# Substitutions in a minibinder against a Vibrionaceae threonine transporter

The target is a threonine transporter from Vibrionaceae, possibly a single domain of it.

Target sequence: MDEKVTDHVYKTFNSSLEAGVRVLCILEALSPAGLDFEELTKSDYVLVNSYDFGGPKSLHPKLPNRKGELVTRRENIREGLELMRRFGLVKVKLSQDGAVYYTTDKTKPYLKLMIVTYSKDLQEIALWLSKEIKANSFNWVDDLLKQVAYS

Starting binder sequence: MKKIEEMTPEELKEEIEKLNIDELLEFHIKMWNAFEGGKGFNPSLFAKEIKKIKGDEKKEKVRRFEQFKAFEKIFEEVLRKKLKEELKKQ

Backbone model:
């Protein structure tokens, strides 16, 4: 199998289901607050690169094209959110700020059943992320991503 | 019933086609747990790791990669079919 073809296929498909789980972890840690799509995309980037931002050890490898990574992850998050919404694990509410995503009553039970170390690490990092956002507002995330764009 | 990692793709499809949407969500958890959340199959890590290893270890890691790929493809196909069926009921 061609190495490049394998990478493309797994990026397109596999990442959407994982991205959905990561989004659930983020939303559950921030519950009952919700996030819009842009905030979720930014939060996911910080979550998977947490060590670069002063958090726990990162679960994903550092990629050389950070702007390209954000674009690619954005599409995976969009697809993952739609899957999780169809599963009843995420709900969308319209507000004057647009569509905002929230957990449902099914979210926490679903995450409890994901027992491997990777899942526990995701939830631990999501808790770190939520504490930073609560302490420093979402502007903290925006400021971190400006650092990535200029590093 | 066999462990997920011991199933053939055909056995997997037969098992999950019986399931409703809620049961498919539970089955996704089992797949997630059986394949460590896909961590070992991240494309960038897989590409780097496979270059460093040889012989039987490489063959086994490639086999697990193809197994996970086949299982995710089948899972998505069944899921999309069942989601389409749910939309027809509305």
């Amino acid at each position: 199998m061609d190495e490049k073809v394998t990478d493309h296929v797994y990026k397109t498909f596999n990442s959407s289901l994982e991205a959905g789980v990561r989004v659930l972890c983020i939303l559950e840690a921030l519950s009952p607050a919700g996030l819009d799509f842009e905030e979720l995309t930014k939060s996911d980037y910080v979550l998977v690169n947490s060590y670069d931002f002063g958090g726990p050890k990162s679960l994903h490898p550092k990629l050389p094209n950070r702007k390209g990574e954000l674009v690619t992850r954005r599409e995976n998050i969009r697809e993952g959110l739609e899957l999780m919404r169809r599963f009843g694990l995420v709900k969308v509410k319209l507000s004057q700020d647009g569509a905002v995503y929230y957990t449902t009553d099914k979210t926490k039970p679903y995450l409890k059943l994901m027992i491997v170390t990777y899942s526990k690490d995701l939830q631990e990092i999501a808790l770190w992320l939520s504490k930073e956002i609560k302490a420093n507002s979402f502007n903290w995330v925006d400021d971190l991503l400006k650092q990535v764009a200029y590093s | 019933m066999k462990k997920i990692e011991e199933m053939t793709p055909e056995e997997l499809k037969e098992e999950i086609e019986k399931l409703n949407i809620d049961e498919l969500l539970e089955f996704h958890i089992k797949m997630w747990n059986a394949f460590e959340g896909g961590k070992g199959f991240n494309p960038s890590l897989f590409a780097k790791e496979i270059k460093k290893i040889k012989g039987d270890e490489k063959k086994e890691k490639v086999r697990r990669f193809e197994q996970f790929k086949a299982f995710e493809k089948i899972f998505e196909e069944v899921l999309r079919k069942k989601l389409k069926e749910e939309l027809k009921k509305q």

All structures and binding outcomes described here are computational predictions, not measurements.

## N33H and E36I

The first design combines N33H and E36I, and predicted binding weakens. In the starting binder, N33 on helix 2 hydrogen-bonds to the backbone of target L113 and I115 and rests against V116, while binder loop residue E36 only grazes target V116 and Y118. The variant cannot be placed reliably. Histidine may fail to reproduce the amide's backbone bonds, but neither substitution is tested alone. The start remains the baseline.

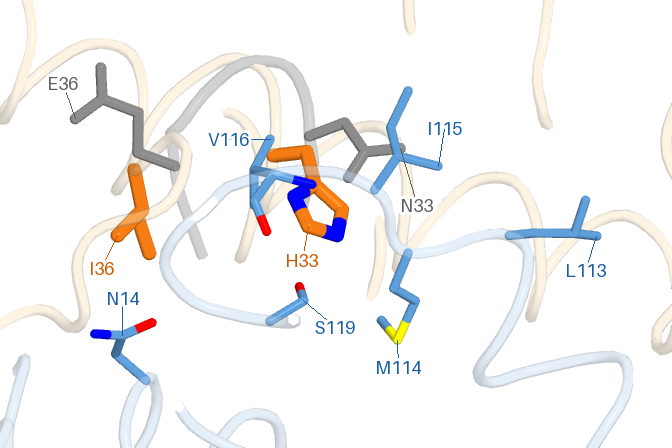
N33H and E36I laid onto the earlier pose near target L113, I115 and V116, with old side chains gray, new ones orange and target residues blue. Only one of the repeated predictions is pictured each time, with dashes for its possible hydrogen bonds; a bond that most other predictions lack is treated as absent in the text.

## A47G

With A47G, the binder is predicted to be tighter than the baseline. Neither alanine nor glycine at this loop position touches the target consistently. Elsewhere, binder R80 gains packing against target L83, and binder E72 approaches the like-charged target E18. Glycine's backbone freedom may let the binder settle differently, an indirect effect. A47G is carried forward.

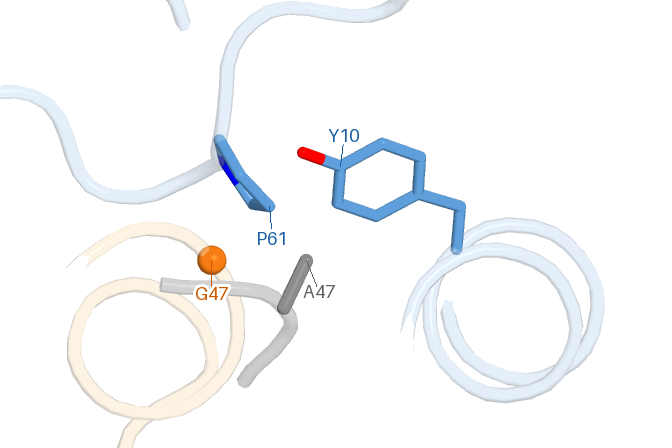
A47G near target Y10 and P61, with the old binder laid onto the new pose.

## F41Y

Versus the baseline, F41Y is predicted to bind about equally well. Binder loop residue F41 brushes target F13 and E18, and tyrosine makes no persistent contact, so little appears to be at stake. The substitution is not retained.

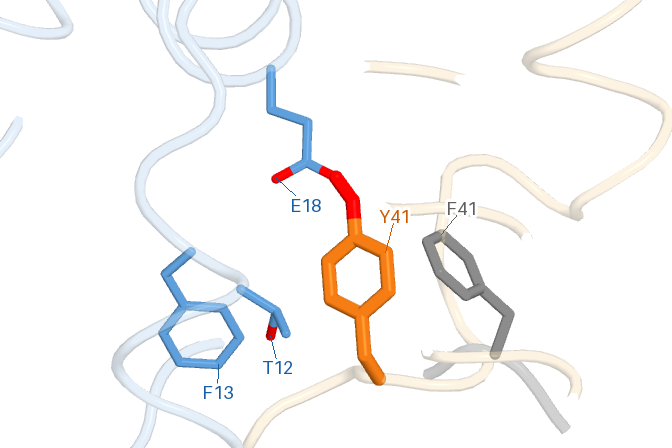
F41Y near target T12, F13 and E18, with the old binder laid onto the new pose.

## K58I

Following K58I, modelled binding is about as strong as before. Isoleucine removes a salt bridge from binder helix 3 to target D2, and binder E72 no longer lies close to target E18. The bridge may contribute little, or reduced repulsion may offset its loss. The baseline is unchanged.

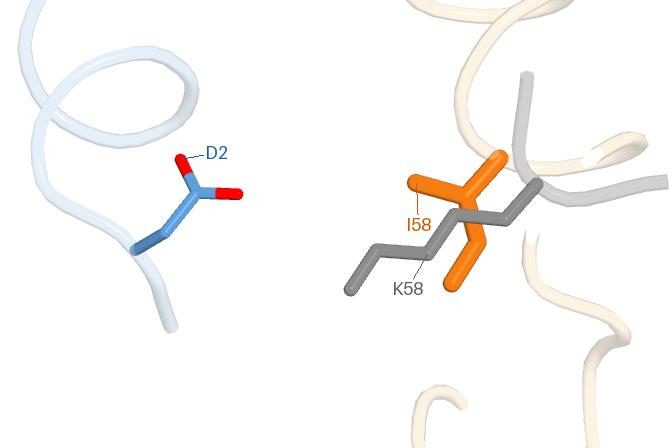
K58I beside target D2.

## L83I

The binder is changed by L83I, and predicted binding improves. Both leucine and isoleucine at this helix 3 position lie against target R86, so the contacts do not explain the gain. The differently branched side chain may simply fit the arginine's aliphatic stem better. L83I joins A47G in the baseline.

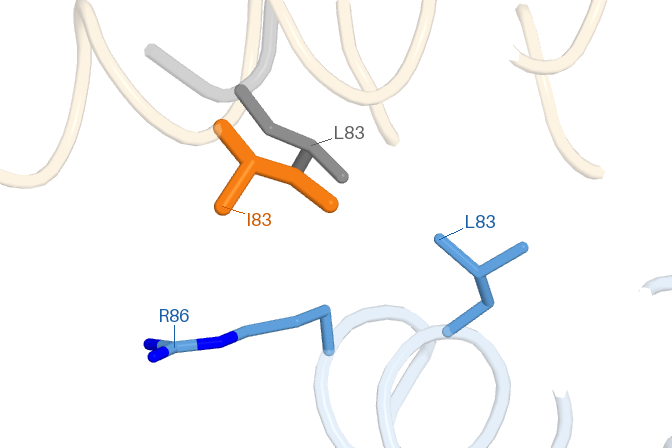
Binder substitution L83I beside the target's L83 and R86.

## L79Y

With L79Y, the binder is expected to be far looser than the baseline. Binder L79, on helix 3, sits against the hydrophobic target residues L83 and F87, whereas the tyrosine design has no dependable pose. A larger ring bearing a polar hydroxyl probably suits this patch poorly. Leucine stays.

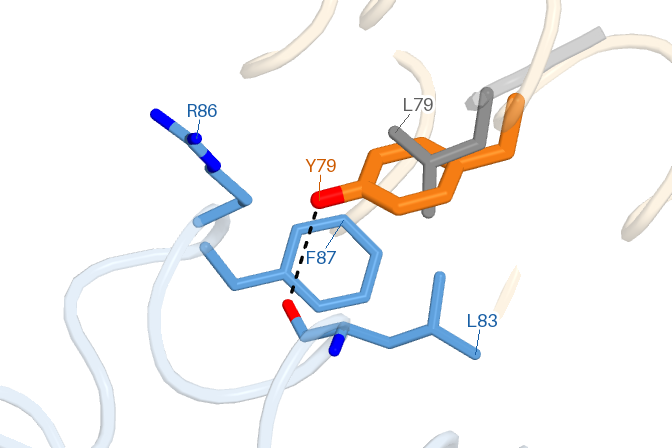
L79Y with target L83, R86 and F87.

## W32I and E72V

Relative to the baseline, the design with W32I and E72V is predicted to bind far worse. On binder helix 2, W32 contacts target E18, V21, M114 and Y118 and hydrogen-bonds to S119. On helix 3, E72 hydrogen-bonds to target S15 and touches L17. No reliable complex emerges for the variant. Both replacements are smaller and lack hydrogen-bonding side chains, so either could contribute to the loss. Neither is kept.

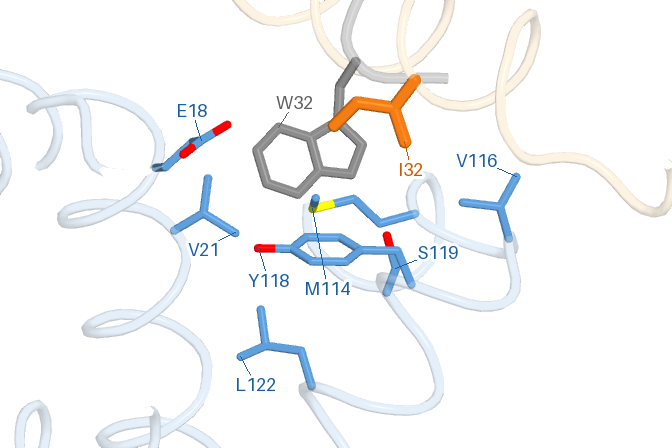
W32I among target E18, V21, M114, Y118 and S119.

## L25I

Following L25I, computed binding is much weaker. Binder L25, on helix 2, nestles against target F87 and Y110, and the isoleucine design cannot be positioned with confidence. Because the two residues are similar in size and hydrophobicity, shape is the likely cause: branching at the β-carbon adds bulk near the backbone and is less favorable in a helix. The baseline stands.

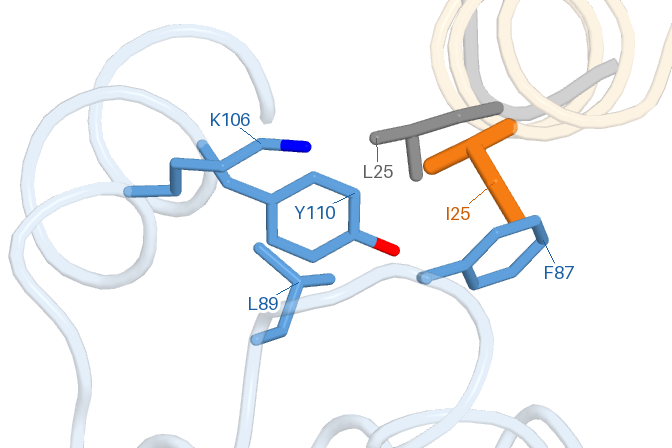
L25I laid onto the earlier pose, with target F87, L89, K106 and Y110.

## R80H

Introducing R80H greatly impairs predicted binding. Binder R80, on helix 3, forms a salt bridge with target E79 and leans on target L83. Histidine manages only a hydrogen bond to E79, and binder P43 loses contact with target L59. Being shorter and mostly uncharged, histidine probably cannot supply arginine's combination of reach and charge. Arginine is retained.

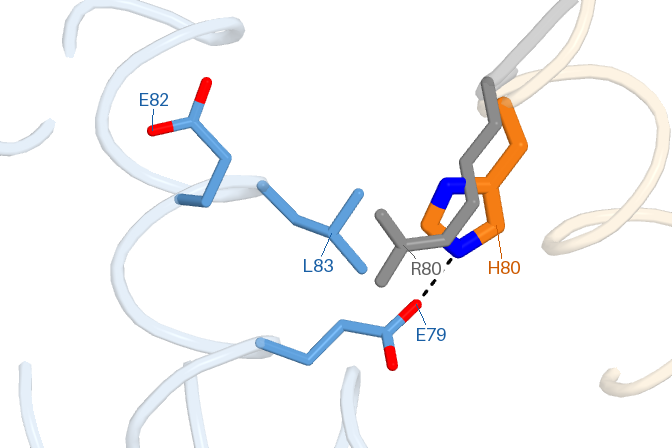
R80H with target E79, E82 and L83.

## E66K

With E66K, predicted affinity is on par with the baseline. Binder E66, on helix 3, touches and hydrogen-bonds to target H8, while lysine lies against target V5 instead. Binder K69 gains a hydrogen bond to the backbone of target F13, but binder P43 and F65 part from target L59 and T12, respectively. These changes may roughly cancel, and E66K is not adopted.

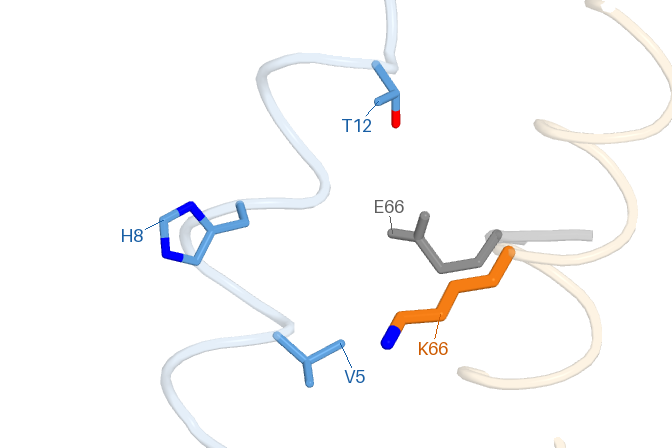
E66K with target V5, H8 and T12.

## L25K and F41Y

Versus the baseline, the design with L25K and F41Y is predicted to bind far better. Binder K25 keeps the packing against target F87 and Y110 and extends it to L89, despite lying near the positively charged target K106. Binder position 41 only skims target V9 with either ring.

F41Y alone makes little difference on an earlier baseline, which points toward L25K, although a joint effect cannot be excluded. Lysine's long, unbranched stem may serve as a flexible hydrophobic surface. Both substitutions enter the baseline.

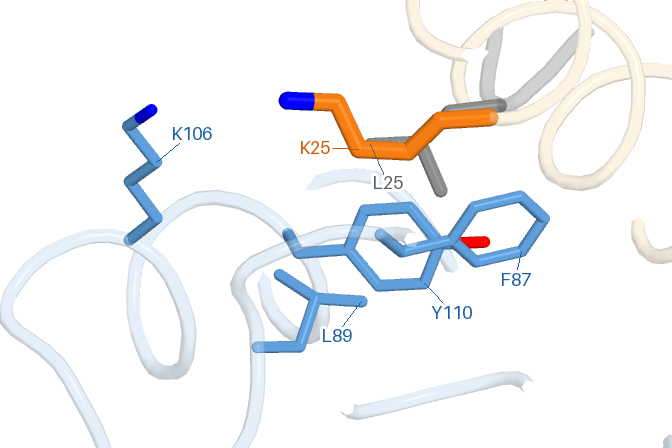
L25K with target F87, L89, K106 and Y110.

## V62R and I83N

Following V62R and I83N, both on helix 3, the binder is expected to hold the target more weakly. Position 62 has no lasting target contact before or after. Binder N83 still touches target R86 and adds a hydrogen bond to it, while binder E86 gains contact with that arginine and binder L87 loses it. Trading nonpolar packing for polar contacts may be unfavorable here, though an effect of V62R remains possible. Neither is carried forward.

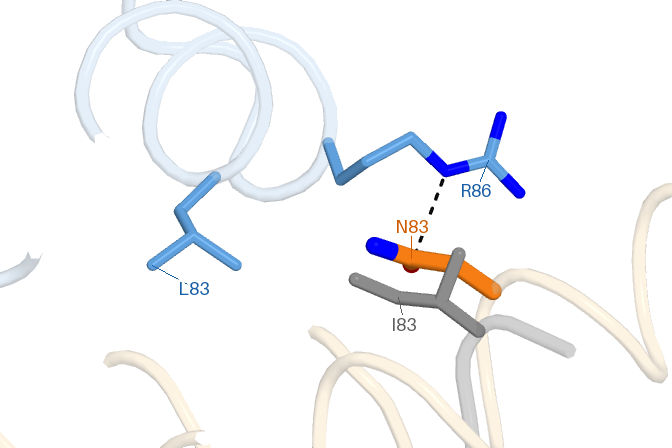
I83N beside target L83 and R86.

## K25T and I29F

The binder is changed by K25T and I29F, and a large predicted impairment follows. On helix 2, T25 still meets target F87 and Y110 but no longer reaches L89 or lies near K106. Binder F29 contacts target Y110 and L113, as isoleucine does. The pose shifts, separating binder I21 from target F87 and binder L87 from target R86, and breaking the hydrogen bond from binder W32 to target S119. The short, β-branched threonine, the bulky phenylalanine or both may displace the helix. The baseline is kept.

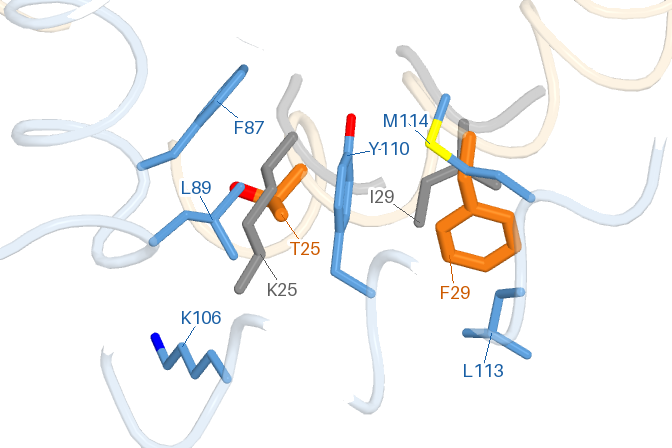
K25T and I29F with target F87, L89, Y110 and L113.

## E72M

With E72M, the binder is modelled as roughly matching the baseline. Methionine preserves packing against target L17 but gives up the hydrogen bond to target S15. Binder F65 and F75 also lose contact with target T12 and F87, respectively. The hydrogen bond thus seems dispensable, which suggests, without proving, that W32I is the more damaging half of the earlier pairing with E72V. Glutamate stays.

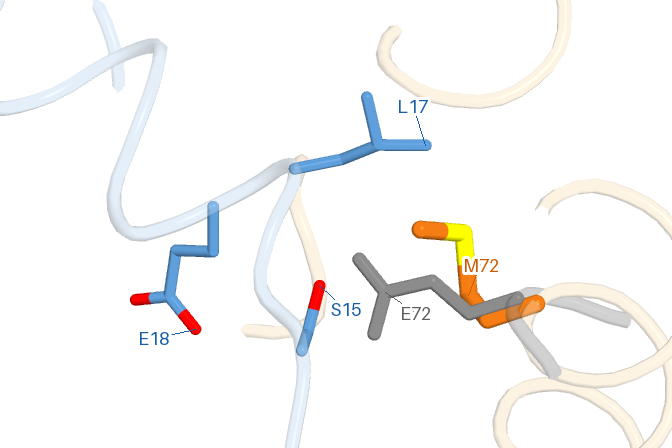
E72M with target S15, L17 and E18.

## N20S

Compared with the baseline, N20S is predicted to bind about as well. Neither residue at this binder loop position engages the target steadily, consistent with the neutral result. The baseline is unchanged.

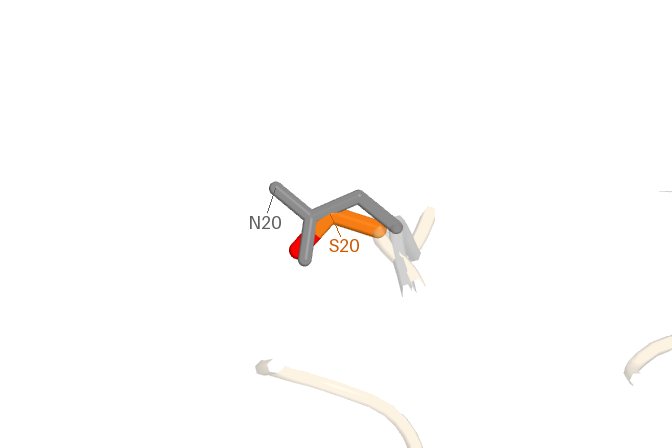
N20S, with no target residue near enough to be drawn.

## I83Y

Following I83Y, the binder is predicted to bind more weakly. Tyrosine still rests on target R86, but the surrounding contacts change. Binder H28 and E76 gain packing against target F87 and L83, respectively, while binder I21 and L87 lose theirs against target F87 and R86. Binder R80 also comes close to the like-charged target R86. The larger ring may force a less favorable arrangement, and isoleucine is retained.

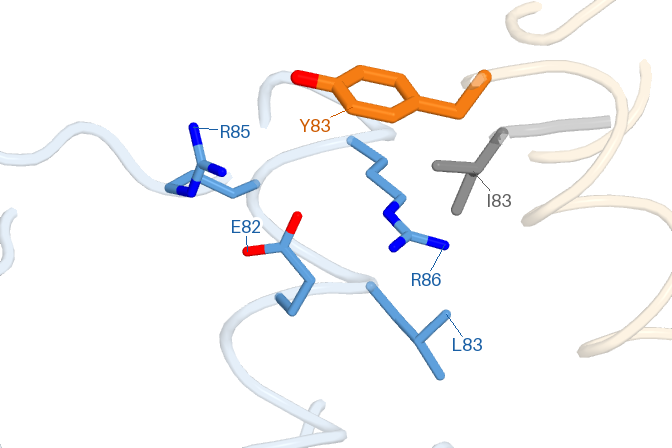
I83Y with target E82, L83, R85 and R86.

## The final design

The best design carries L25K, F41Y, A47G and L83I. It is predicted to bind far better than the start, and its interface is modelled with confidence.

Final binder sequence: MKKIEEMTPEELKEEIEKLNIDELKEFHIKMWNAFEGGKGYNPSLFGKEIKKIKGDEKKEKVRRFEQFKAFEKIFEEVLRKKIKEELKKQ

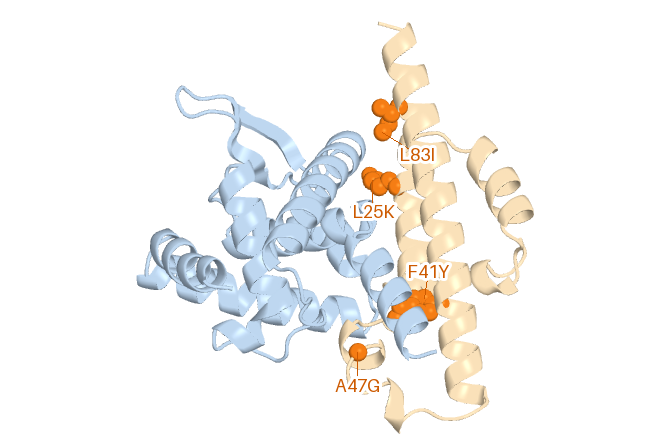
The whole final complex, with the target pale blue, the binder pale orange and side chains that differ from the start as orange spheres.

## What the predictions favor

The modelled interface rests mainly on binder helices 2 and 3. On helix 2, I21, K25 and I29 cover the target surface formed by F87, L89, Y110 and L113, and binder H28 hydrogen-bonds to target Y110. Position 25 favors a side chain without β-branching, with lysine present in the best design. The predictions also support keeping a large, hydrogen-bonding aromatic at 32, an amide that reaches the target backbone at 33 and isoleucine at 29, although these positions are changed only in paired substitutions.

On helix 3, the predictions favor leucine at 79 against target L83 and F87, a long, positively charged residue at 80 opposite target E79, and a compact aliphatic residue at 83, preferably isoleucine, which joins binder L87 against target R86. Position 72 accepts glutamate or methionine, both of which reach target L17. Elsewhere in the binder, glycine is favored at loop position 47, and positions 20, 41, 58 and 66 tolerate the substitutions tried.

The binder changes to avoid are β-branching at 25, tyrosine at 79 or 83 and histidine at 80, along with the paired substitutions that disturb 29, 32 or 33 or place asparagine at 83.